Engineer: The target is a ribonuclease HI family protein from Bacteria candidate phyla.

Target sequence: MQKLLINIDGASQGNPGEASIGIVITDGEGRIIEEVSQRIERTTNNIAEYKALIEAAKLAVDYSPQRVIFFTDSQLLANQINGLYRVRKPHLEKLHREAELLLRKLPEWQIRFVEREANYKAHRLAHRALLESATPAEAESLPDRIRQKVSELGAEDQHRVLEFVNRLLEDQKLN

Starting binder sequence: NDLSFLKSPRARRAFEAFEAFWAEYQRMRKAGESEEAIKAYLREQKEKNAEFSFVAIIDALLN

The two are predicted to dock like this:
Amino acid sequence: MQKLLINIDGASQGNPGEASIGIVITDGEGRIIEEVSQRIERTTNNIAEYKALIEAAKLAVDYSPQRVIFFTDSQLLANQINGLYRVRKPHLEKLHREAELLLRKLPEWQIRFVEREANYKAHRLAHRALLESATPAEAESLPDRIRQKVSELGAEDQHRVLEFVNRLLEDQKLN
Amino acid sequence: NDLSFLKSPRARRAFEAFEAFWAEYQRMRKAGESEEAIKAYLREQKEKNAEFSFVAIIDALLN
Repeated sequence: MQKLLINIDGASQGNPGEASIGIVITDGEGRIIEEVSQRIERTTNNIAEYKALIEAAKLAVDYSPQRVIFFTDSQLLANQINGLYRVRKPHLEKLHREAELLLRKLPEWQIRFVEREANYKAHRLAHRALLESATPAEAESLPDRIRQKVSELGAEDQHRVLEFVNRLLEDQKLN
Repeated sequence: NDLSFLKSPRARRAFEAFEAFWAEYQRMRKAGESEEAIKAYLREQKEKNAEFSFVAIIDALLN
């Protein structure tokens, strides 16, 4: 993996309020290779923006890229990470240090500001996470619920479930 | 979906320009066009759309 372009967005419905992150990872050939749409703990918008960067940096490290360019529509985040603005609030200072430690693991990285119009997909992923997890069923994802219930089965029944899932996947291929 | 962020004619122009740029870039990559052709397109789009912040993405693709 030579280069990653990573769009990030942190959102909250209030300051503080219900919060989420959206991340789009694109390779150097323009292929989207990963998307994240995830709720986080209730928080402020600036904290959500920092948490989006921190999560994106963790994902980036796992790809072992030679270069990463992060894009954010938060002028504050971009300016603080680039060293143009001082981080004065203690809670943001902690997140700033955490982000710096992760970014140091990357051979080369940049963070750049873009207006929302060029960050729309990350924005949509963050917004979707807020809308989709309004109920307890959505807070525990359906795949996780399935995994939990399957773990309660004996080995023979686990195999039967696997056979059923394989048949469903084969049916999707024929469509 | 939610396009409320398009509050002005300028924001709409920026969104449309970025979408058109990105779609053509993706098409060129999938078609296997040469790196020279892709870089020429990127430079053309950077000049054409110089007023929009998404040129930062074009710069990242060029480098």

Analyst: Every structure and effect here is computed by prediction rather than measured.

Engineer: Assume the binder's leucine 3 goes to tyrosine, alanine 14 to glutamine and arginine 29 to valine. Is binding predicted to drop?

Analyst: No, it's predicted to stay level. In the binder's first helix, Gln14 adds a hydrogen bond to the target's Glu115, while Tyr3 and Val29 keep their predecessors' contacts with the target's Tyr120 and Glu29. The starting design remains the parent sequence.

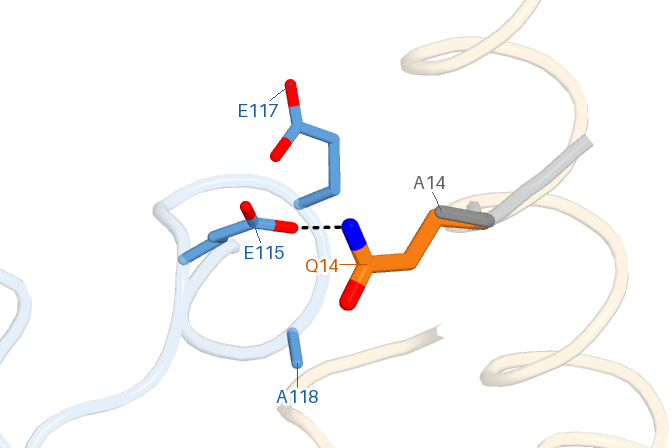
Alanine 14 to glutamine near the target's Glu115, Glu117 and Ala118, with the old side chain gray, the new one orange and target residues blue. In every panel, a dashed line is a polar contact in that particular model; a bond that most other predictions lack is treated as absent in the text.

Engineer: Give a verdict on alanine 11 to serine: tighter, looser or the same?

Analyst: The same, by prediction, so it isn't kept. Serine's hydroxyl hydrogen-bonds to the target's Glu117, which alanine only touched. However, the binder's Tyr25 loses its bond to the backbone of target Gly28, perhaps offsetting that.

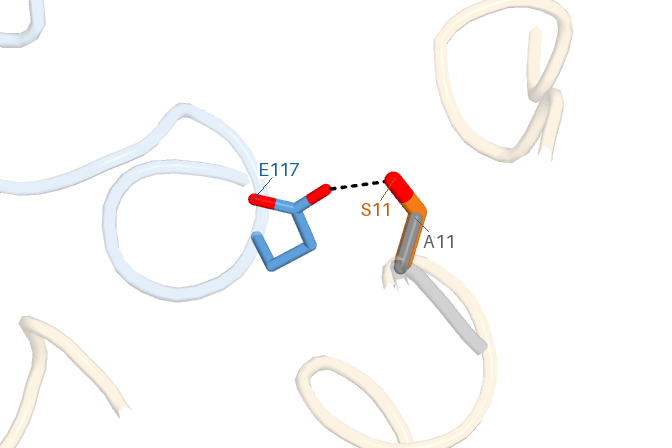
Alanine 11 to serine beside the target's Glu117.

Engineer: Can you tell me whether aspartate 2 to arginine, isoleucine 57 to valine and alanine 60 to arginine damage the interface?

Analyst: Yes, predicted binding suffers badly, and the mutant is dropped. In the parent's third helix, Ile57 meets the target's Phe71 and Val114, and Ala60 nestles against its Leu5, Ile69 and Phe71. A long, charged arginine plausibly fits that hydrophobic patch poorly, but the mutant has no reliable placement to check this against.

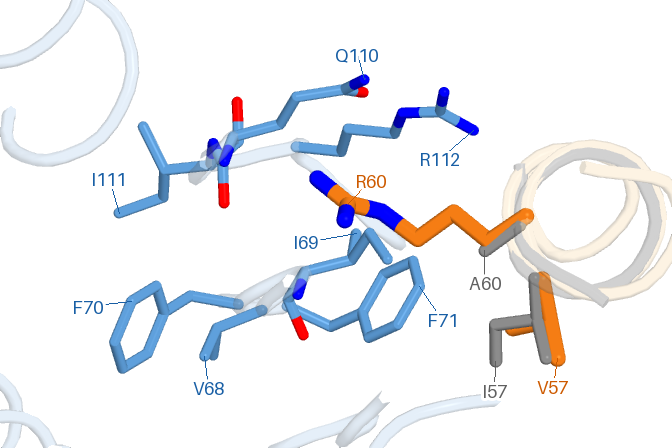
Alanine 60 to arginine and isoleucine 57 to valine, laid onto the earlier pose near the target's Ile69, Phe71 and Arg112.

Engineer: After alanine 56 to glutamine, how well does the binder bind?

Analyst: Better than before, the prediction says, so this becomes the parent sequence. Ala56, in the third helix, simply rested against Arg112 on a target strand. Gln56 keeps that contact and adds a hydrogen bond involving backbone, while the binder's Asp59 gains a salt bridge to the same arginine. A longer, polar side chain seems to suit this spot.

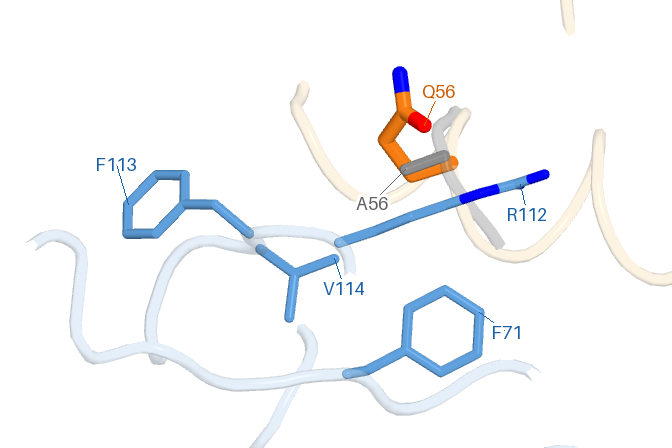
Alanine 56 to glutamine among the target's Phe71, Arg112, Phe113 and Val114.

Engineer: With arginine 29 to tyrosine, does the binder become less sticky?

Analyst: Yes, it's predicted to be less sticky, so arginine stays. Both side chains reach from the first helix to Glu29 in a target loop. Losing a positive charge near that acid might matter, but the earlier valine-containing mutant held level, and the contacts don't explain the difference.

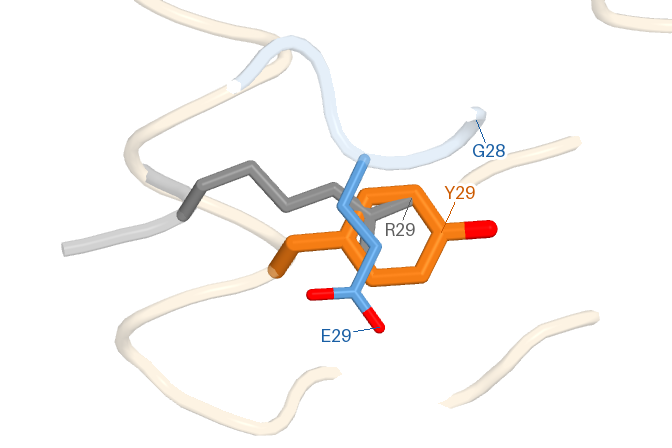
Arginine 29 to tyrosine beside the target's Gly28 and Glu29.

Engineer: Assume phenylalanine 5 goes to tyrosine, phenylalanine 54 to glutamine and asparagine 63 to aspartate. Is binding predicted to drop?

Analyst: Yes, it's predicted to drop, and the parent stands. Phe5, in the binder's opening loop, lies across the target's Arg116, Glu117 and Tyr120, whereas Tyr5 keeps only Tyr120. Position 54 grazes the target's Ala118 either way. Asp63 gains a salt bridge to the target's Arg67, but the binder's Asp59 loses its own, and Ala60 leaves the target's Leu5.

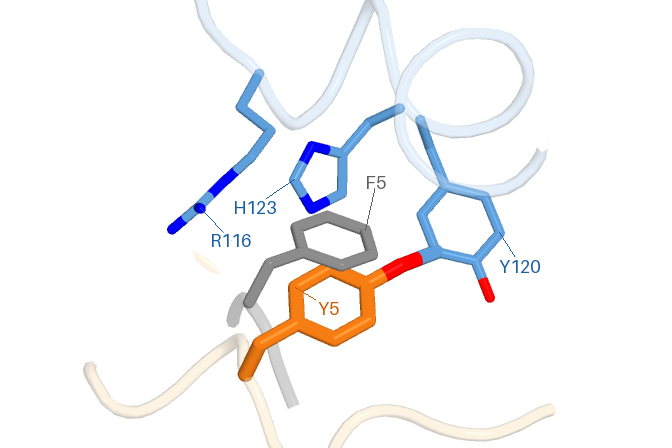
Phenylalanine 5 to tyrosine near the target's Arg116, Tyr120 and His123, with the old binder laid onto the new pose.

Engineer: What's the verdict on phenylalanine 5 to valine, leucine 6 to lysine and phenylalanine 54 to leucine?

Analyst: Looser, by prediction, so none is kept. Neither Val5 nor Lys6 stays in touch with the target, and Leu54 still only grazes its Ala118. Leu6 had little contact to lose, so the missing Phe5 ring is the likeliest cause.

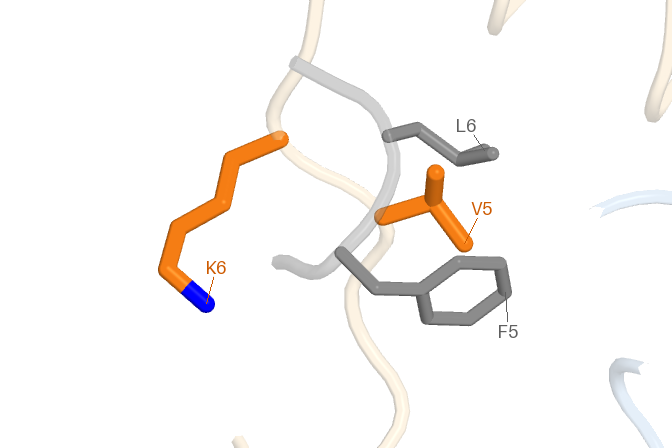
Phenylalanine 5 to valine and leucine 6 to lysine, with the old binder laid onto the new pose and no target residue close enough to draw.

Engineer: Do leucine 6 to methionine, arginine 10 to threonine and phenylalanine 15 to glycine damage the interface?

Analyst: Yes, predicted binding suffers, and the parent stays. Thr10 forfeits arginine's salt bridge to the target's Glu115, and Gly15 removes a ring that lay against its Glu117 and Tyr120. Met6 makes no lasting contact. The binder's unchanged Phe5 also comes away, suggesting that these neighbors support one another.

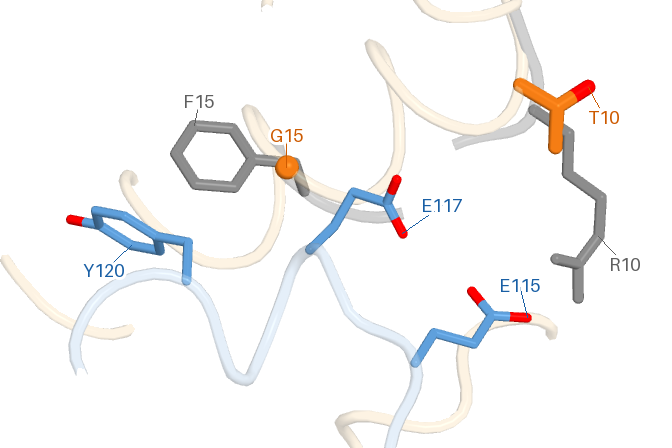
Phenylalanine 15 to glycine and arginine 10 to threonine near the target's Glu115, Glu117 and Tyr120.

Engineer: After asparagine 63 to glutamate, how well does it bind?

Analyst: It's expected to bind about as well, so the parent is unchanged. At the binder's tail, Glu63 replaces a backbone hydrogen bond to the target's Arg67 with salt bridges to Arg67 and Arg112. The binder's Asp59 loses Arg112, so one acid may largely be displacing another.

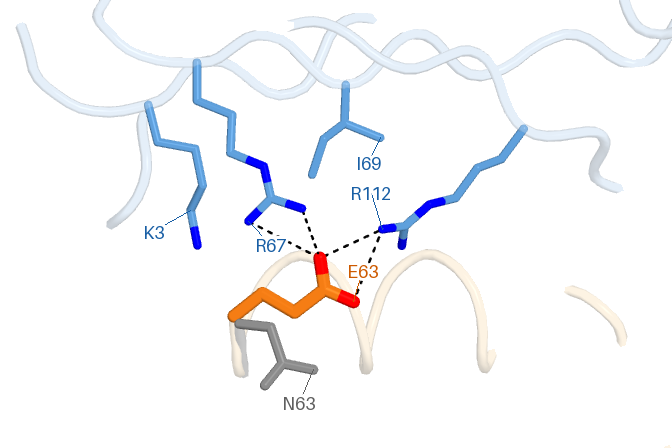
Asparagine 63 to glutamate near the target's Lys3, Arg67, Ile69 and Arg112.

Engineer: With phenylalanine 5 to serine, glutamine 56 to asparagine and isoleucine 57 to tyrosine, is it less sticky?

Analyst: Yes, far less in the prediction, and the mutant is set aside. Ser5 only skims the target. The shorter Asn56 hydrogen-bonds with the target's Arg112 and Phe113 but no longer rests against the arginine. Tyr57 touches the target's Leu5 as well as Phe71. Losing Phe5 fits the earlier declines, though the other changes may share the blame.

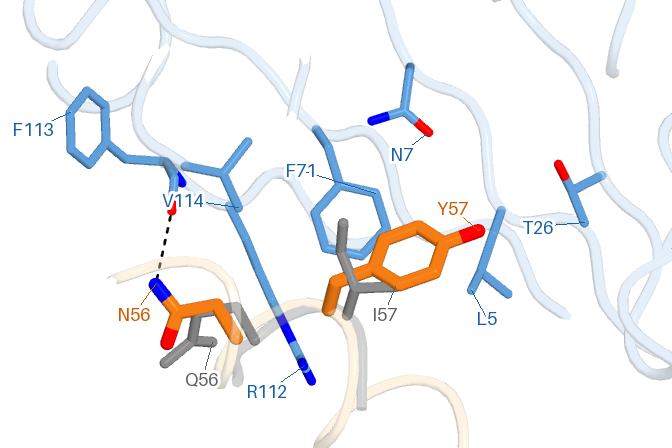
Glutamine 56 to asparagine and isoleucine 57 to tyrosine near the target's Leu5, Phe71, Arg112 and Phe113.

Engineer: Assume phenylalanine 18 goes to glutamine, glutamate 44 to aspartate and asparagine 63 to glutamate. Is binding predicted to drop?

Analyst: No, it's predicted to rise, and all three enter the parent sequence. Gln18 touches the target's Ala118 as phenylalanine did, and position 44, in the second helix, stays off the interface. Glu63 again bridges the target's Arg67 and Arg112. The binder's Phe54 settles against target Ala118, and Gln56 shifts toward target Val114. Glu63 alone was neutral, so the gain seems to need at least one of its companions.

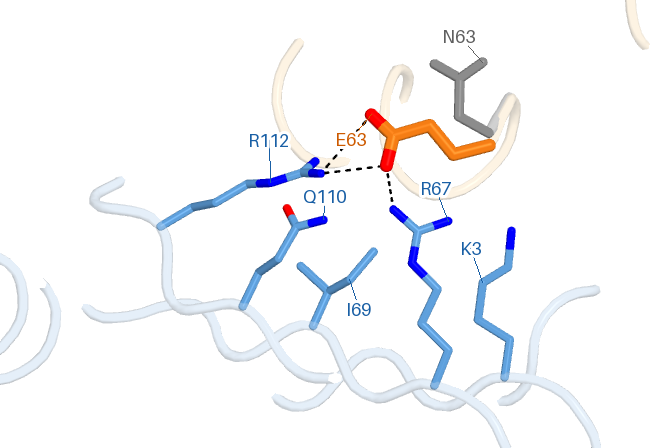
Asparagine 63 to glutamate near the target's Lys3, Arg67, Gln110 and Arg112.

Engineer: Tighter, looser or the same with phenylalanine 15 to tyrosine?

Analyst: The same, as modelled, so phenylalanine stays. Either ring in this first-helix position meets the target's Tyr120, and the hydroxyl adds no bond. The binder's Phe5 trades the target's Arg116 and Glu117 for His123 at no apparent cost.

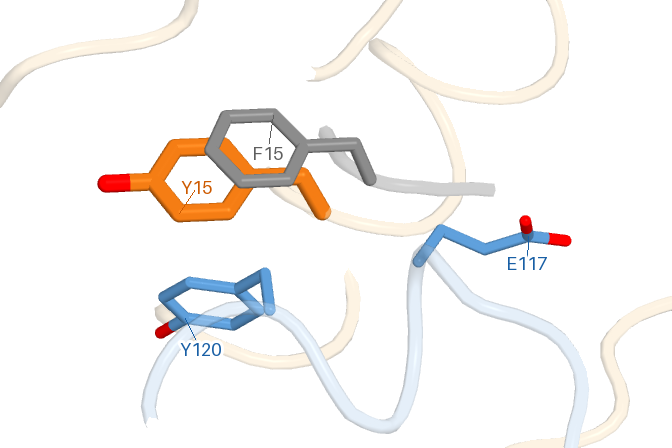
Phenylalanine 15 to tyrosine beside the target's Glu117 and Tyr120.

Engineer: Can you tell me whether alanine 60 to leucine damages the interface?

Analyst: Yes, binding is predicted to suffer, so alanine stays. Leucine keeps alanine's contacts and also reaches the target's Arg112. However, the binder's Leu61 leaves target Leu5, and Gln56 trades its hold on target Arg112 and Val114 for a bond to Phe113. Extra bulk probably unseats the helix, which would fit the arginine mutant too.

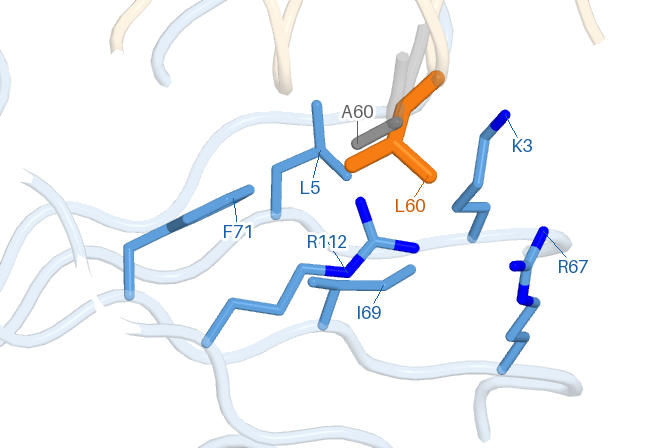
Alanine 60 to leucine among the target's Lys3, Leu5, Ile69, Phe71 and Arg112.

Engineer: After arginine 29 to asparagine, aspartate 59 to tyrosine and leucine 61 to serine, how well does it bind?

Analyst: Far less well, by prediction, so the parent stands. Asn29 still meets the target's Glu29, and Tyr59, like the aspartate, only brushes its Arg112. Ser61 gains a backbone hydrogen bond with the target's Lys3 but gives up leucine's hydrophobic contact with its Leu5. That is a plausible cause, though it isn't tested alone.

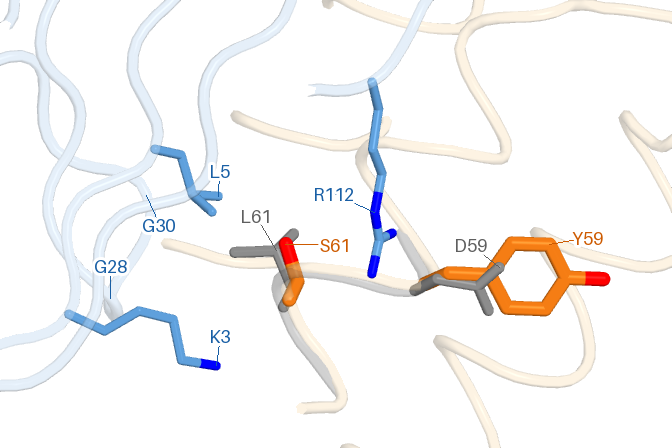
Leucine 61 to serine and aspartate 59 to tyrosine near the target's Lys3, Leu5 and Arg112.

Engineer: With glutamine 18 to methionine, arginine 29 to tyrosine and glutamate 63 to aspartate, is it less sticky?

Analyst: No, it's predicted to be about equally sticky, and the parent stays. Met18 and Tyr29 keep their predecessors' partners, and Asp63 preserves the bridges to the target's Arg67 and Arg112 while adding a backbone bond with its Lys3. Tyr29 alone was unfavorable, so its cost is either offset here or dependent on context.

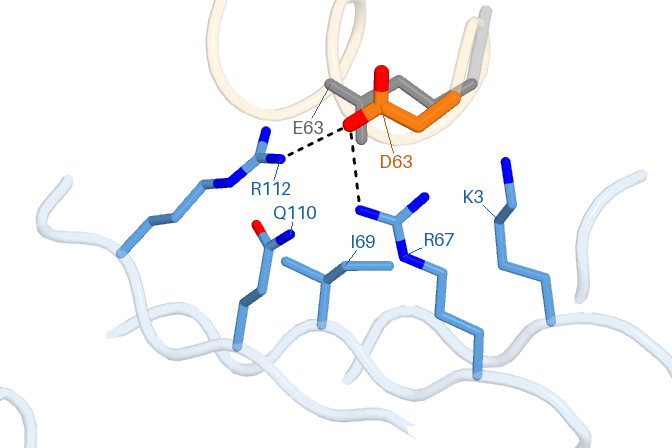
Glutamate 63 to aspartate near the target's Lys3, Arg67 and Arg112.

Engineer: Assume alanine 11 goes to isoleucine, tyrosine 25 to leucine and glutamate 63 to lysine. Is binding predicted to drop?

Analyst: Yes, it's predicted to drop, and none is kept. Position 11 hardly touches the target either way. Leu25 loses tyrosine's hydrogen bond to the backbone of target Glu29. Lys63 abandons the salt bridges and puts a positive charge near the target's Arg112, where repulsion is likely. Either loss could contribute.

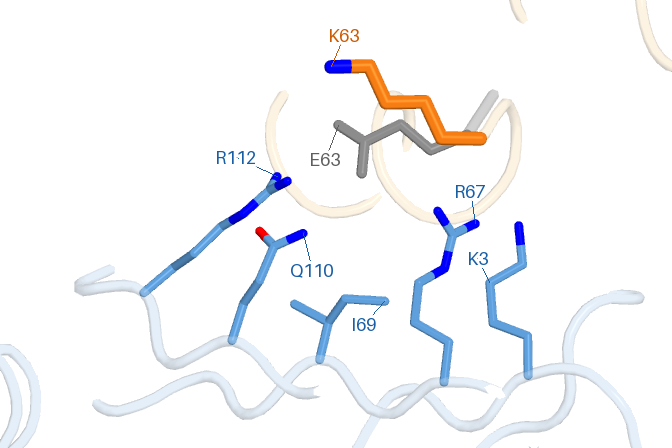
Glutamate 63 to lysine near the target's Lys3, Arg67 and Arg112.

Engineer: Which design comes out best?

Analyst: The one with phenylalanine 18 to glutamine, glutamate 44 to aspartate, alanine 56 to glutamine and asparagine 63 to glutamate. It is predicted to bind far better than the start, with a confidently modelled interface.

Its sequence is: NDLSFLKSPRARRAFEAQEAFWAEYQRMRKAGESEEAIKAYLRDQKEKNAEFSFVQIIDALLE

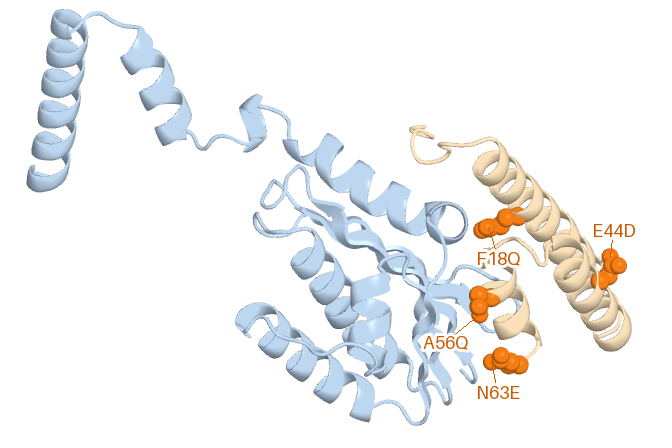
The whole final complex, with the target pale blue, the binder pale orange and side chains that differ from the start as orange spheres.

Engineer: What does this target want from a binder?

Analyst: The predictions favor a third helix seated closely on the target's Leu5, Ile69 and Phe71, with a small alanine at binder position 60 and hydrophobic Ile57 and Leu61 beside it. Glutamine at 56, by the target's Arg112 and Val114, is the only change that helps on its own. An acid at 63 complements the target's Arg67 and Arg112, though it brings no gain alone.

Elsewhere, they favor phenylalanine at binder position 5 and an aromatic ring at 15 against the target's Tyr120, Arg10 paired with its Glu115, and Tyr25 and Arg29 at its Glu29 loop, although much of that evidence comes from combined changes. They argue against bulk at 60 and, less directly, against replacing Phe5, a small polar residue at 61 or a positive charge at 63.